Client: Which surface does this minibinder cover? The target is a GIY-YIG nuclease superfamily protein from Alphaproteobacteria.

Target sequence: MRVDESRCTAAYIMASRRHGTLYTGSALDLIPRVGDHKQGVGSKFVAKYGVTKLVWFEQFMSEARDREYEIKHWNRDWKVELIERSNPDWNDLFPVLSGAELPRRRSGS

Starting binder: MSEAERAYRRYVEQYARYAGRDYSGTADRARGMFNIAKGIFLSRELRAARGVPDRRERRRAKRALFRLNKEIERDARRLIRELRRRERQ

Here is the predicted structure of the unmutated complex.
Amino acid sequence: MRVDESRCTAAYIMASRRHGTLYTGSALDLIPRVGDHKQGVGSKFVAKYGVTKLVWFEQFMSEARDREYEIKHWNRDWKVELIERSNPDWNDLFPVLSGAELPRRRSGS
Amino acid sequence: MSEAERAYRRYVEQYARYAGRDYSGTADRARGMFNIAKGIFLSRELRAARGVPDRRERRRAKRALFRLNKEIERDARRLIRELRRRERQ
Repeated sequence: MRVDESRCTAAYIMASRRHGTLYTGSALDLIPRVGDHKQGVGSKFVAKYGVTKLVWFEQFMSEARDREYEIKHWNRDWKVELIERSNPDWNDLFPVLSGAELPRRRSGS
Repeated sequence: MSEAERAYRRYVEQYARYAGRDYSGTADRARGMFNIAKGIFLSRELRAARGVPDRRERRRAKRALFRLNKEIERDARRLIRELRRRERQ
């Protein structure tokens, strides 16, 4: 029984832009899943509406299925509030998550 | 302060610099920042652990991450309670 790796999932929200179209999902391996979305091969909805910014996620040490289901059924205002608690500028979190763009001592100042 | 808490606070500071904001002053934003910082750390560590060929080492690494996650969550709850206490004054 392969329980350990298959049970640690993440819940996430993608957006097209600040206050744009939202997509809620979950994944066993978040980094390649978001990569698929950015390449237009993750879902038809994401590809159709350009929903390619990772604006929120939560990593669990167990399955995130209940959390994803809960968030999917929230109204839009609640999802926006969830995003803005940690990411009020709607920054794409994927460069930091994937290590492709590490935080700098000074971010452009 | 534990080593786990110090490491976690460094991740929160790194994220605040990346985002160009200081989120440390309110309970609502502190919870969100802890979730994101924890998520970055755990997602990377779980991915690294999946690459370890020895099953026993993988399970050991995951078990250690599970403990660390509980410590981080405990420390986050303490901080959030303190911030809410200050907000009520």

Consultant: The binder's second helix lies across the target's Phe57 and Gln59 strand, reaching Asp29 on one side and Ser86 on the other. Its first helix and following loop cover target Pro88 to Val96, and its third helix meets target Glu5 and Met61. All structures and binding effects here are predictions, as none of these binders has been made or assayed. Each step is compared with the template, the best design so far.

Client: What does Ala7Ile do?

Consultant: It is predicted to bind better and becomes the template. Neither side chain makes a lasting target contact from this first-helix position. Binder Tyr18 gains packing against target Pro95, and binder Arg47 against target Ile31, so any benefit is presumably indirect.

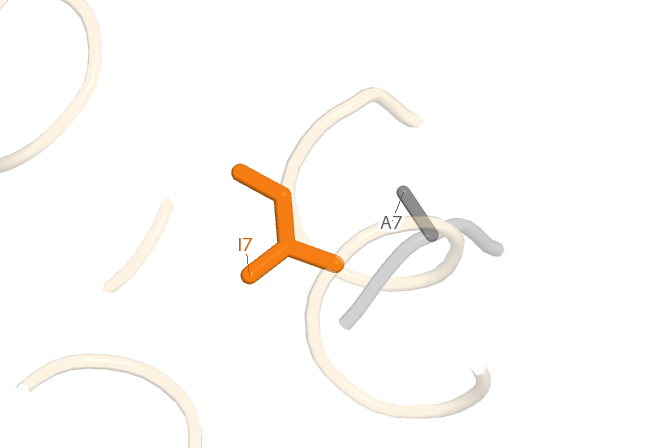
Ala7Ile, with the old side chain gray and the new orange; target residues, otherwise blue, are too distant to appear. In every panel, a dashed line is a polar contact in that particular model; the description keeps to bonds found in a majority of the models.

Client: And Arg47His + Lys62Phe + Lys70Arg?

Consultant: The combination is superior by the score, and all three carry forward. His47 replaces a salt bridge to target Asp29 with a hydrogen bond and packing. Phe62 rests against target Glu5 and Cys8, where lysine hardly reached the surface, while position 70 stays out of contact. The two rings may fit more snugly than the flexible chains, but their contributions cannot be separated.

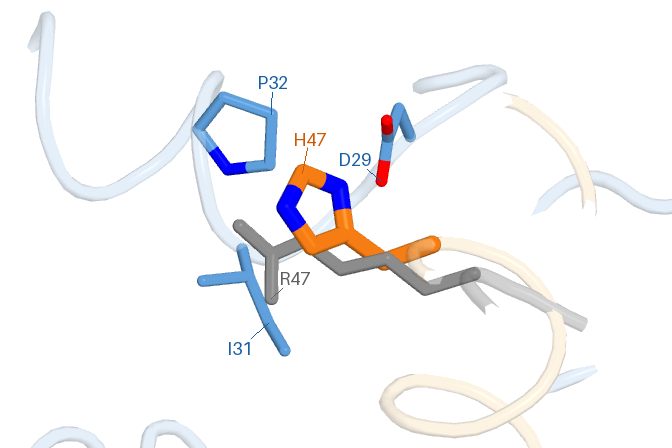
Arg47His beside target Asp29, Ile31 and Pro32.

Client: How about Gly32Ala + Asn35Thr + Leu46Pro?

Consultant: Predicted binding is far worse, and the binder cannot be placed reliably. In the template, Leu46 lies against target Cys8, Gln59 and Met61. Proline lacks both leucine's reach and the backbone hydrogen a helix needs, making it my suspect among the three.

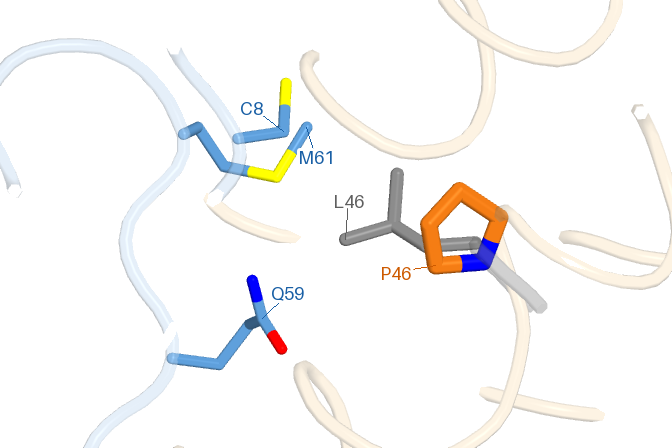
Leu46Pro overlaid on the template's pose, near target Cys8, Gln59 and Met61.

Client: What comes of Gly32Glu + Gly39Phe + Phe62Ile?

Consultant: This step is inferior by the score. Glu32 reaches target Arg85, Phe39 covers target Phe57 through Gln59, and Ile62 trades target Glu5 and Cys8 for Val3. However, binder Leu42 and Leu46 both lose some packing. A bulky ring replacing glycine may prop the helix away from the strand.

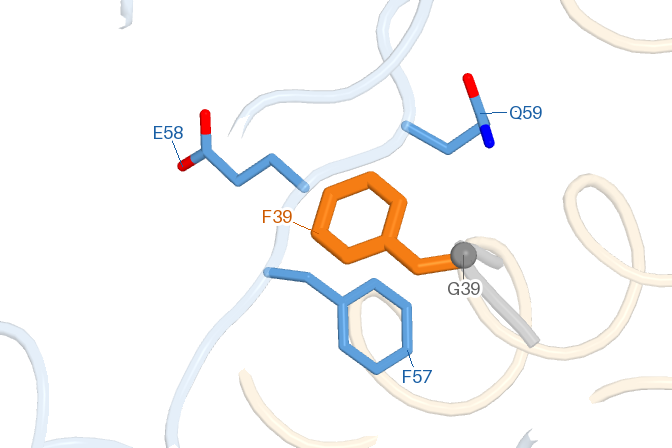
Gly39Phe with target Phe57, Glu58 and Gln59.

Client: Where does Arg17Tyr + Arg44Glu land?

Consultant: It is predicted to bind far worse. Tyr17 gains packing against target Arg105 and Arg106, but position 44 loses its hydrogen bonds to the backbone of target Val96 and Leu97. Glutamate cannot donate to backbone carbonyls as arginine does, a plausible cause that this pair does not isolate.

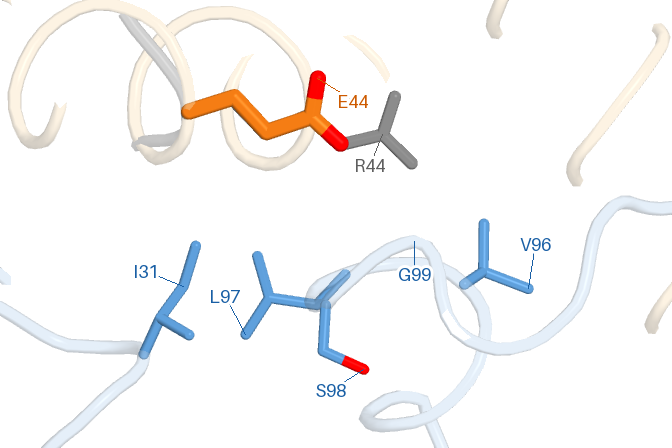
Arg44Glu near target Ile31, Val96, Leu97 and Gly99.

Client: And Asn35Lys?

Consultant: The score is essentially unchanged, so the template stays. Either side chain only grazes target Glu58, and lysine forms no salt bridge despite the opposite charge nearby.

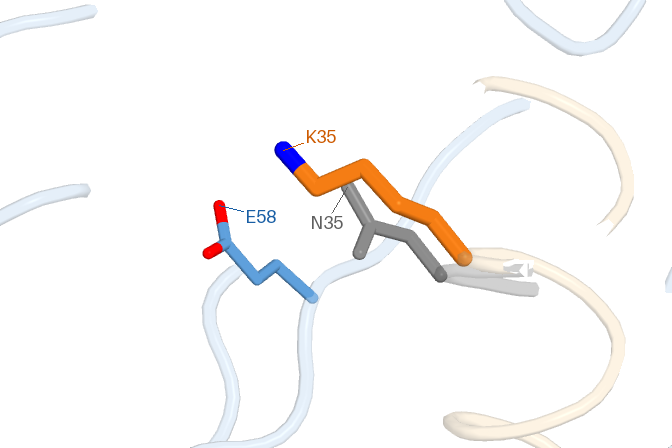
Asn35Lys beside target Glu58.

Client: What about Arg21Ile?

Consultant: That change is inferior by the score. This binder loop residue still leans on target Pro88 but gives up its salt bridge to target Asp89, suggesting that the charge pair matters here.

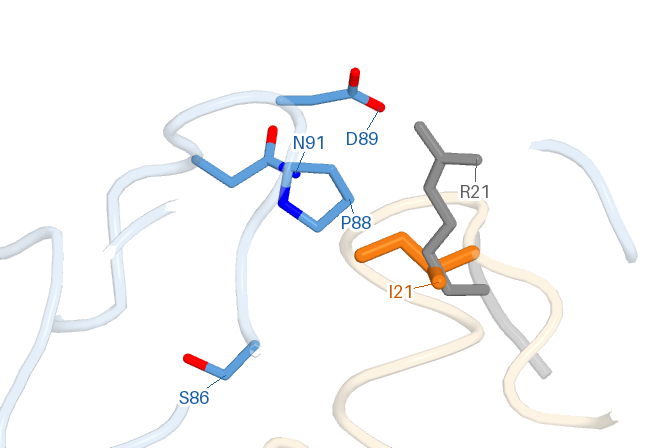
Arg21Ile with target Ser86, Pro88, Asp89 and Asn91.

Client: How does Asp28Glu + Ile40Val fare?

Consultant: The pair is predicted to bind better and joins the template. Position 28 remains on the fringe of target Arg85. Val40 touches both target Phe57 and Val96, where the preceding template's isoleucine meets only Val96. Binder Tyr11 and Gln14 also gain contacts, with target Val96 and Glu101 respectively. Perhaps the smaller side chain lets both helices settle closer.

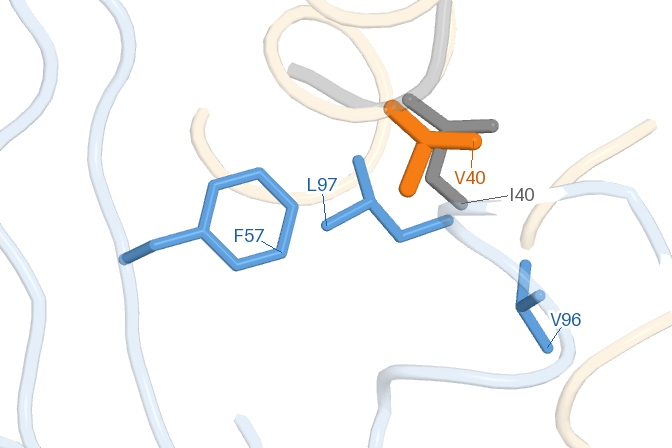
Ile40Val among target Phe57, Val96 and Leu97.

Client: What follows from Arg10Glu + Tyr18Ala?

Consultant: Predicted binding stays about level, and neither is kept. Position 10 loses only a glancing approach to target Glu101. Ala18 contacts target Arg104 in place of tyrosine's Asn91 and Leu102, so the ring seems dispensable, at least in this pairing.

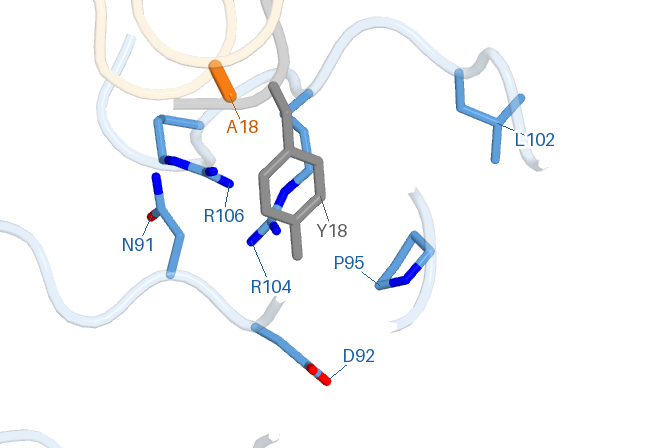
Tyr18Ala near target Asn91, Leu102 and Arg104.

Client: And Gly32Ala + Leu46Ile?

Consultant: It roughly ties with the template, which stays. Ala32 adds packing against target Arg85 and Ser86, while Ile46 holds target Gln59 and Met61 but misses Cys8. Position 46 apparently accepts a similar hydrophobic side chain.

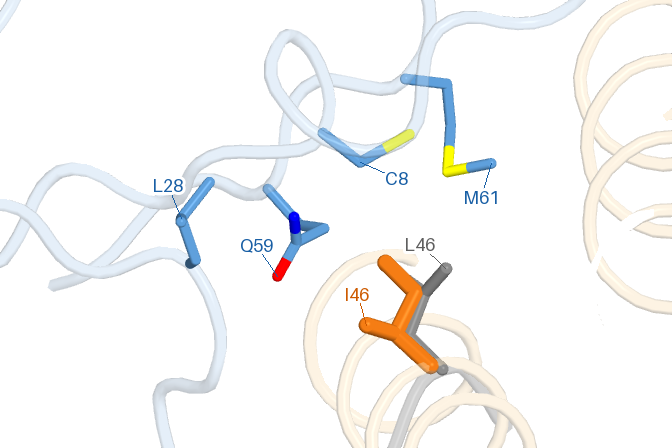
Leu46Ile with target Cys8, Leu28, Gln59 and Met61.

Client: What happens with Tyr18Ala + Arg21Ile + Arg29Asp?

Consultant: This design is predicted to bind worse. Position 18 lets go of target Asn91 and Leu102, position 21 swaps the salt bridge with target Asp89 for contact with Pro88, and position 29 leaves that proline. All three alter the hold on one target loop, so the blame may be shared.

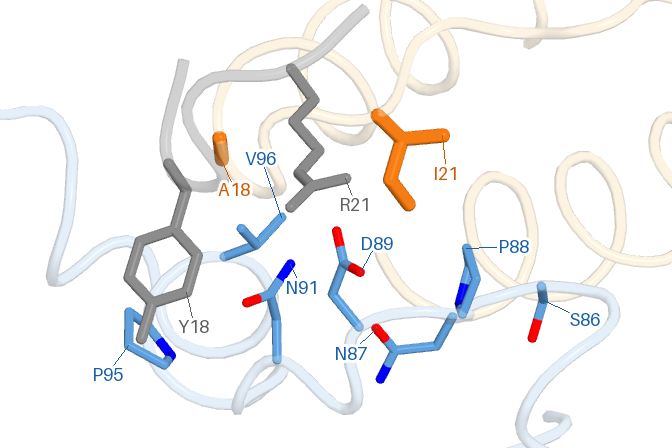
Tyr18Ala and Arg21Ile around target Pro88, Asp89, Asn91 and Val96.

Client: How about Gly32Ala + Ile36Gln + Ala64Glu?

Consultant: By the score, it is inferior. Ala32 again meets target Arg85 and Ser86, and position 64 stays clear of the interface. Ile36 sits against target Trp56, Phe57 and Leu93, whereas glutamine contacts Ser86 instead. Abandoning that hydrophobic patch is the likeliest cost.

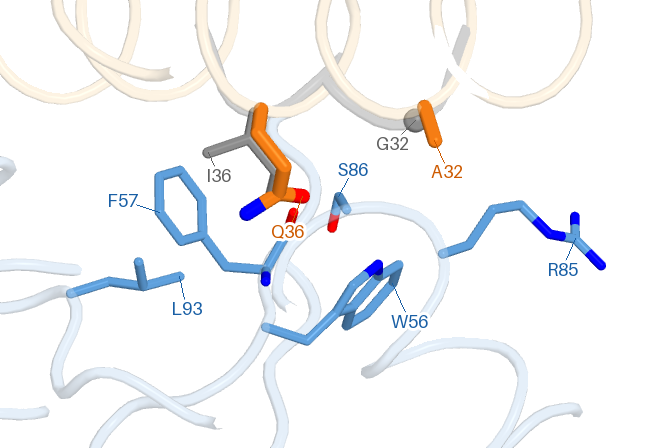
Ile36Gln and Gly32Ala with target Trp56, Phe57, Arg85, Ser86 and Leu93.

Client: What does Met33Trp do?

Consultant: It is predicted to bind worse. Methionine lies against target Ser86, which tryptophan only brushes, and several contacts from the binder's first helix disappear. The rigid ring probably cannot adapt to this spot as a flexible chain can.

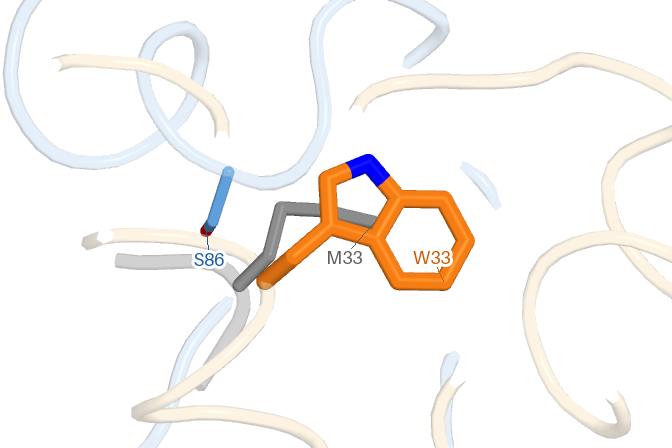
Met33Trp beside target Ser86.

Client: And Ser43Arg + Phe62Arg?

Consultant: That pair is far inferior by the score. Arg43 exchanges serine's hydrogen bond to target Gln59 for a salt bridge to Asp29 and packing against Ile31, Gln59 and Leu97. Arg62 leaves target Val3 and Glu5 to bond with the Met61 backbone. Meanwhile binder Val40, Arg44 and His47 all lose packing, which suggests crowding beneath the second helix, though either change could contribute.

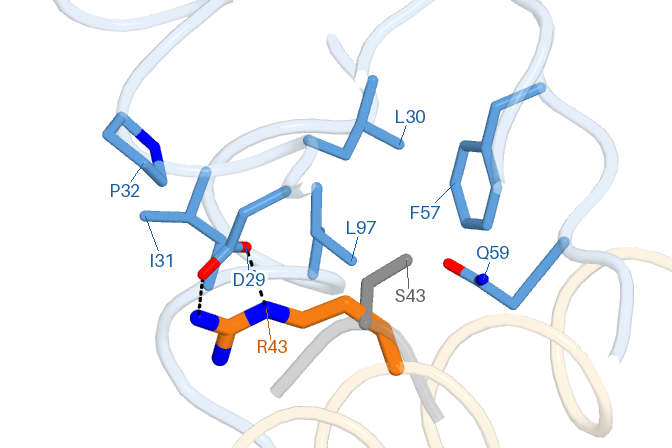
Ser43Arg amid target Asp29, Ile31, Gln59 and Leu97.

Client: Where does Arg17Ala + Val40Ile land?

Consultant: Binding is predicted to be worse. Ala17 loses arginine's contact with target Arg104, and Ile40 shifts from target Phe57 to Leu97 while keeping Val96. The contacts that binder Tyr11 and Gln14 gain alongside valine vanish again. This fits a preference for valine, although neither step changes position 40 alone.

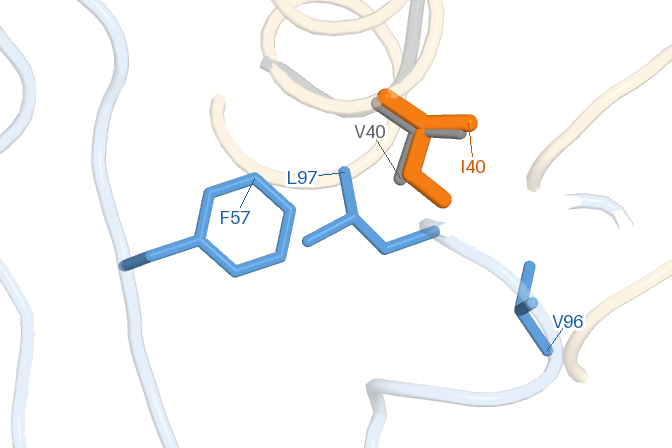
Val40Ile with target Phe57, Val96 and Leu97.

Client: What about Gly32Ala by itself?

Consultant: It makes no clear difference to the score and is not kept, although the methyl group reaches target Arg85 and Ser86. That points to its companion changes as the trouble in the earlier unfavorable combinations.

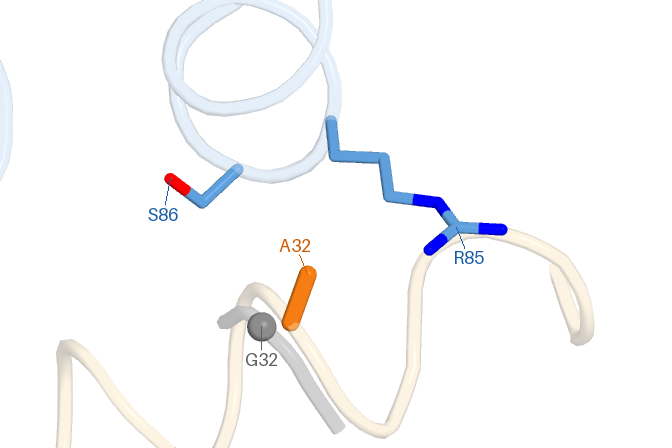
Gly32Ala beside target Arg85 and Ser86.

Client: And Arg29Asp by itself?

Consultant: It is predicted to bind far worse. Arginine rests on target Pro88, while aspartate finds no lasting partner, and first-helix contacts rearrange. Lost reach, and perhaps repulsion from target Glu84, could be responsible. The contacts do not clearly explain why the earlier triple containing this change suffers less.

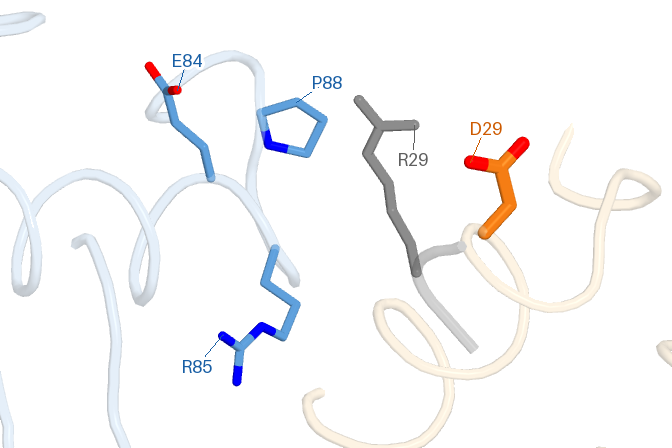
Arg29Asp near target Glu84, Arg85 and Pro88.

Client: How does Ser43Leu fare?

Consultant: Leucine is inferior by the score. It touches target Leu30, Phe57, Gln59 and Leu97 but forfeits the hydrogen bond to Gln59, and binder Val40, Arg44 and His47 again lose contacts. As with arginine, a larger side chain seems to gain its contacts at its neighbors' expense.

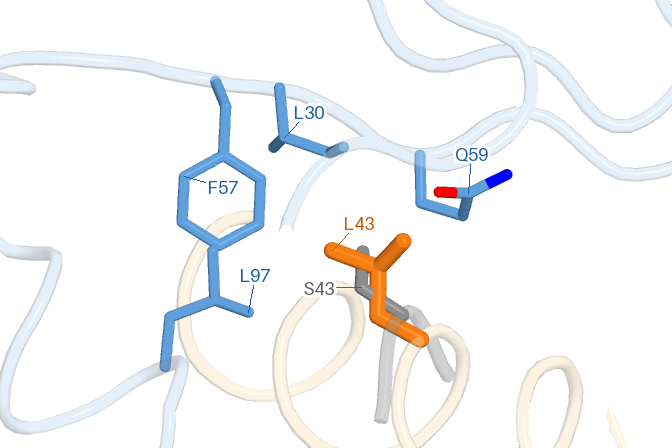
Ser43Leu among target Leu30, Phe57, Gln59 and Leu97.

Client: What comes of Gln14Glu?

Consultant: Predicted binding is about the same, so the template stands. Glutamate loses glutamine's hydrogen bond to target Glu101 and its packing there and on Val96, suggesting that these contacts contribute little.

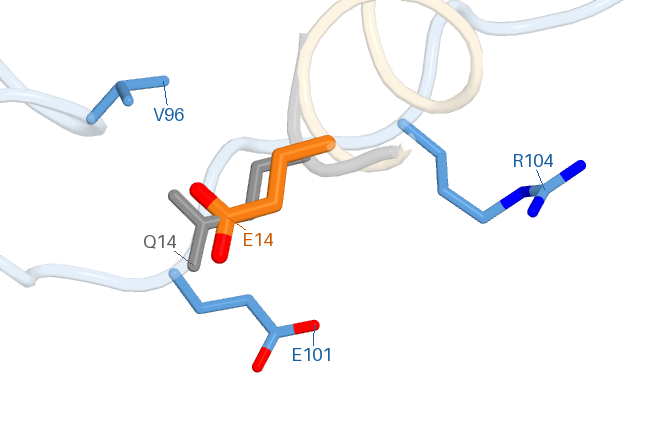
Gln14Glu near target Val96, Glu101 and Arg104.

Client: Which design is best overall?

Consultant: The one carrying Ala7Ile + Asp28Glu + Ile40Val + Arg47His + Lys62Phe + Lys70Arg. It is predicted to bind far better than the start, with a confidently modelled interface.

Final sequence: MSEAERIYRRYVEQYARYAGRDYSGTAERARGMFNIAKGVFLSRELHAARGVPDRRERRRAFRALFRLNREIERDARRLIRELRRRERQ

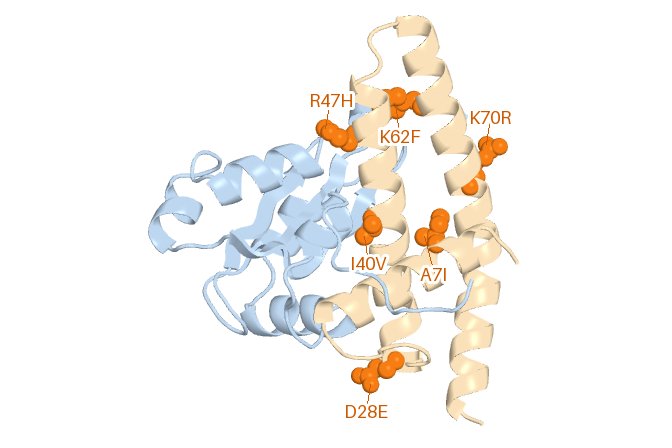
The final complex, with the target pale blue, the binder pale orange and side chains differing from the start as orange spheres.

Client: What does this target want from a binder?

Consultant: The predictions favor a closely seated second helix. Hydrophobic binder residues cover the center: Ile36 on target Trp56, Phe57 and Leu93, a compact Val40 on target Phe57 and Val96, and leucine or isoleucine at 46 on target Gln59 and Met61. Between them, the small binder Ser43 hydrogen-bonds to target Gln59.

Around that center they favor binder arginines: Arg21 for target Asp89, Arg29 for target Pro88, and probably Arg44 for target Leu97. Binder His47 at target Asp29 and Phe62 near the target's N-terminus are supported as part of a group, while binder positions 14, 18, 32 and 35 show some tolerance.

They argue against bulk at binder positions 33 and 43 and an acid at 29. With less certainty, because the changes come in combinations, they also disfavor a ring at 39, a polar residue at 36, an acid at 44 and proline at 46. An added contact appears worth little here if it unseats the neighbors.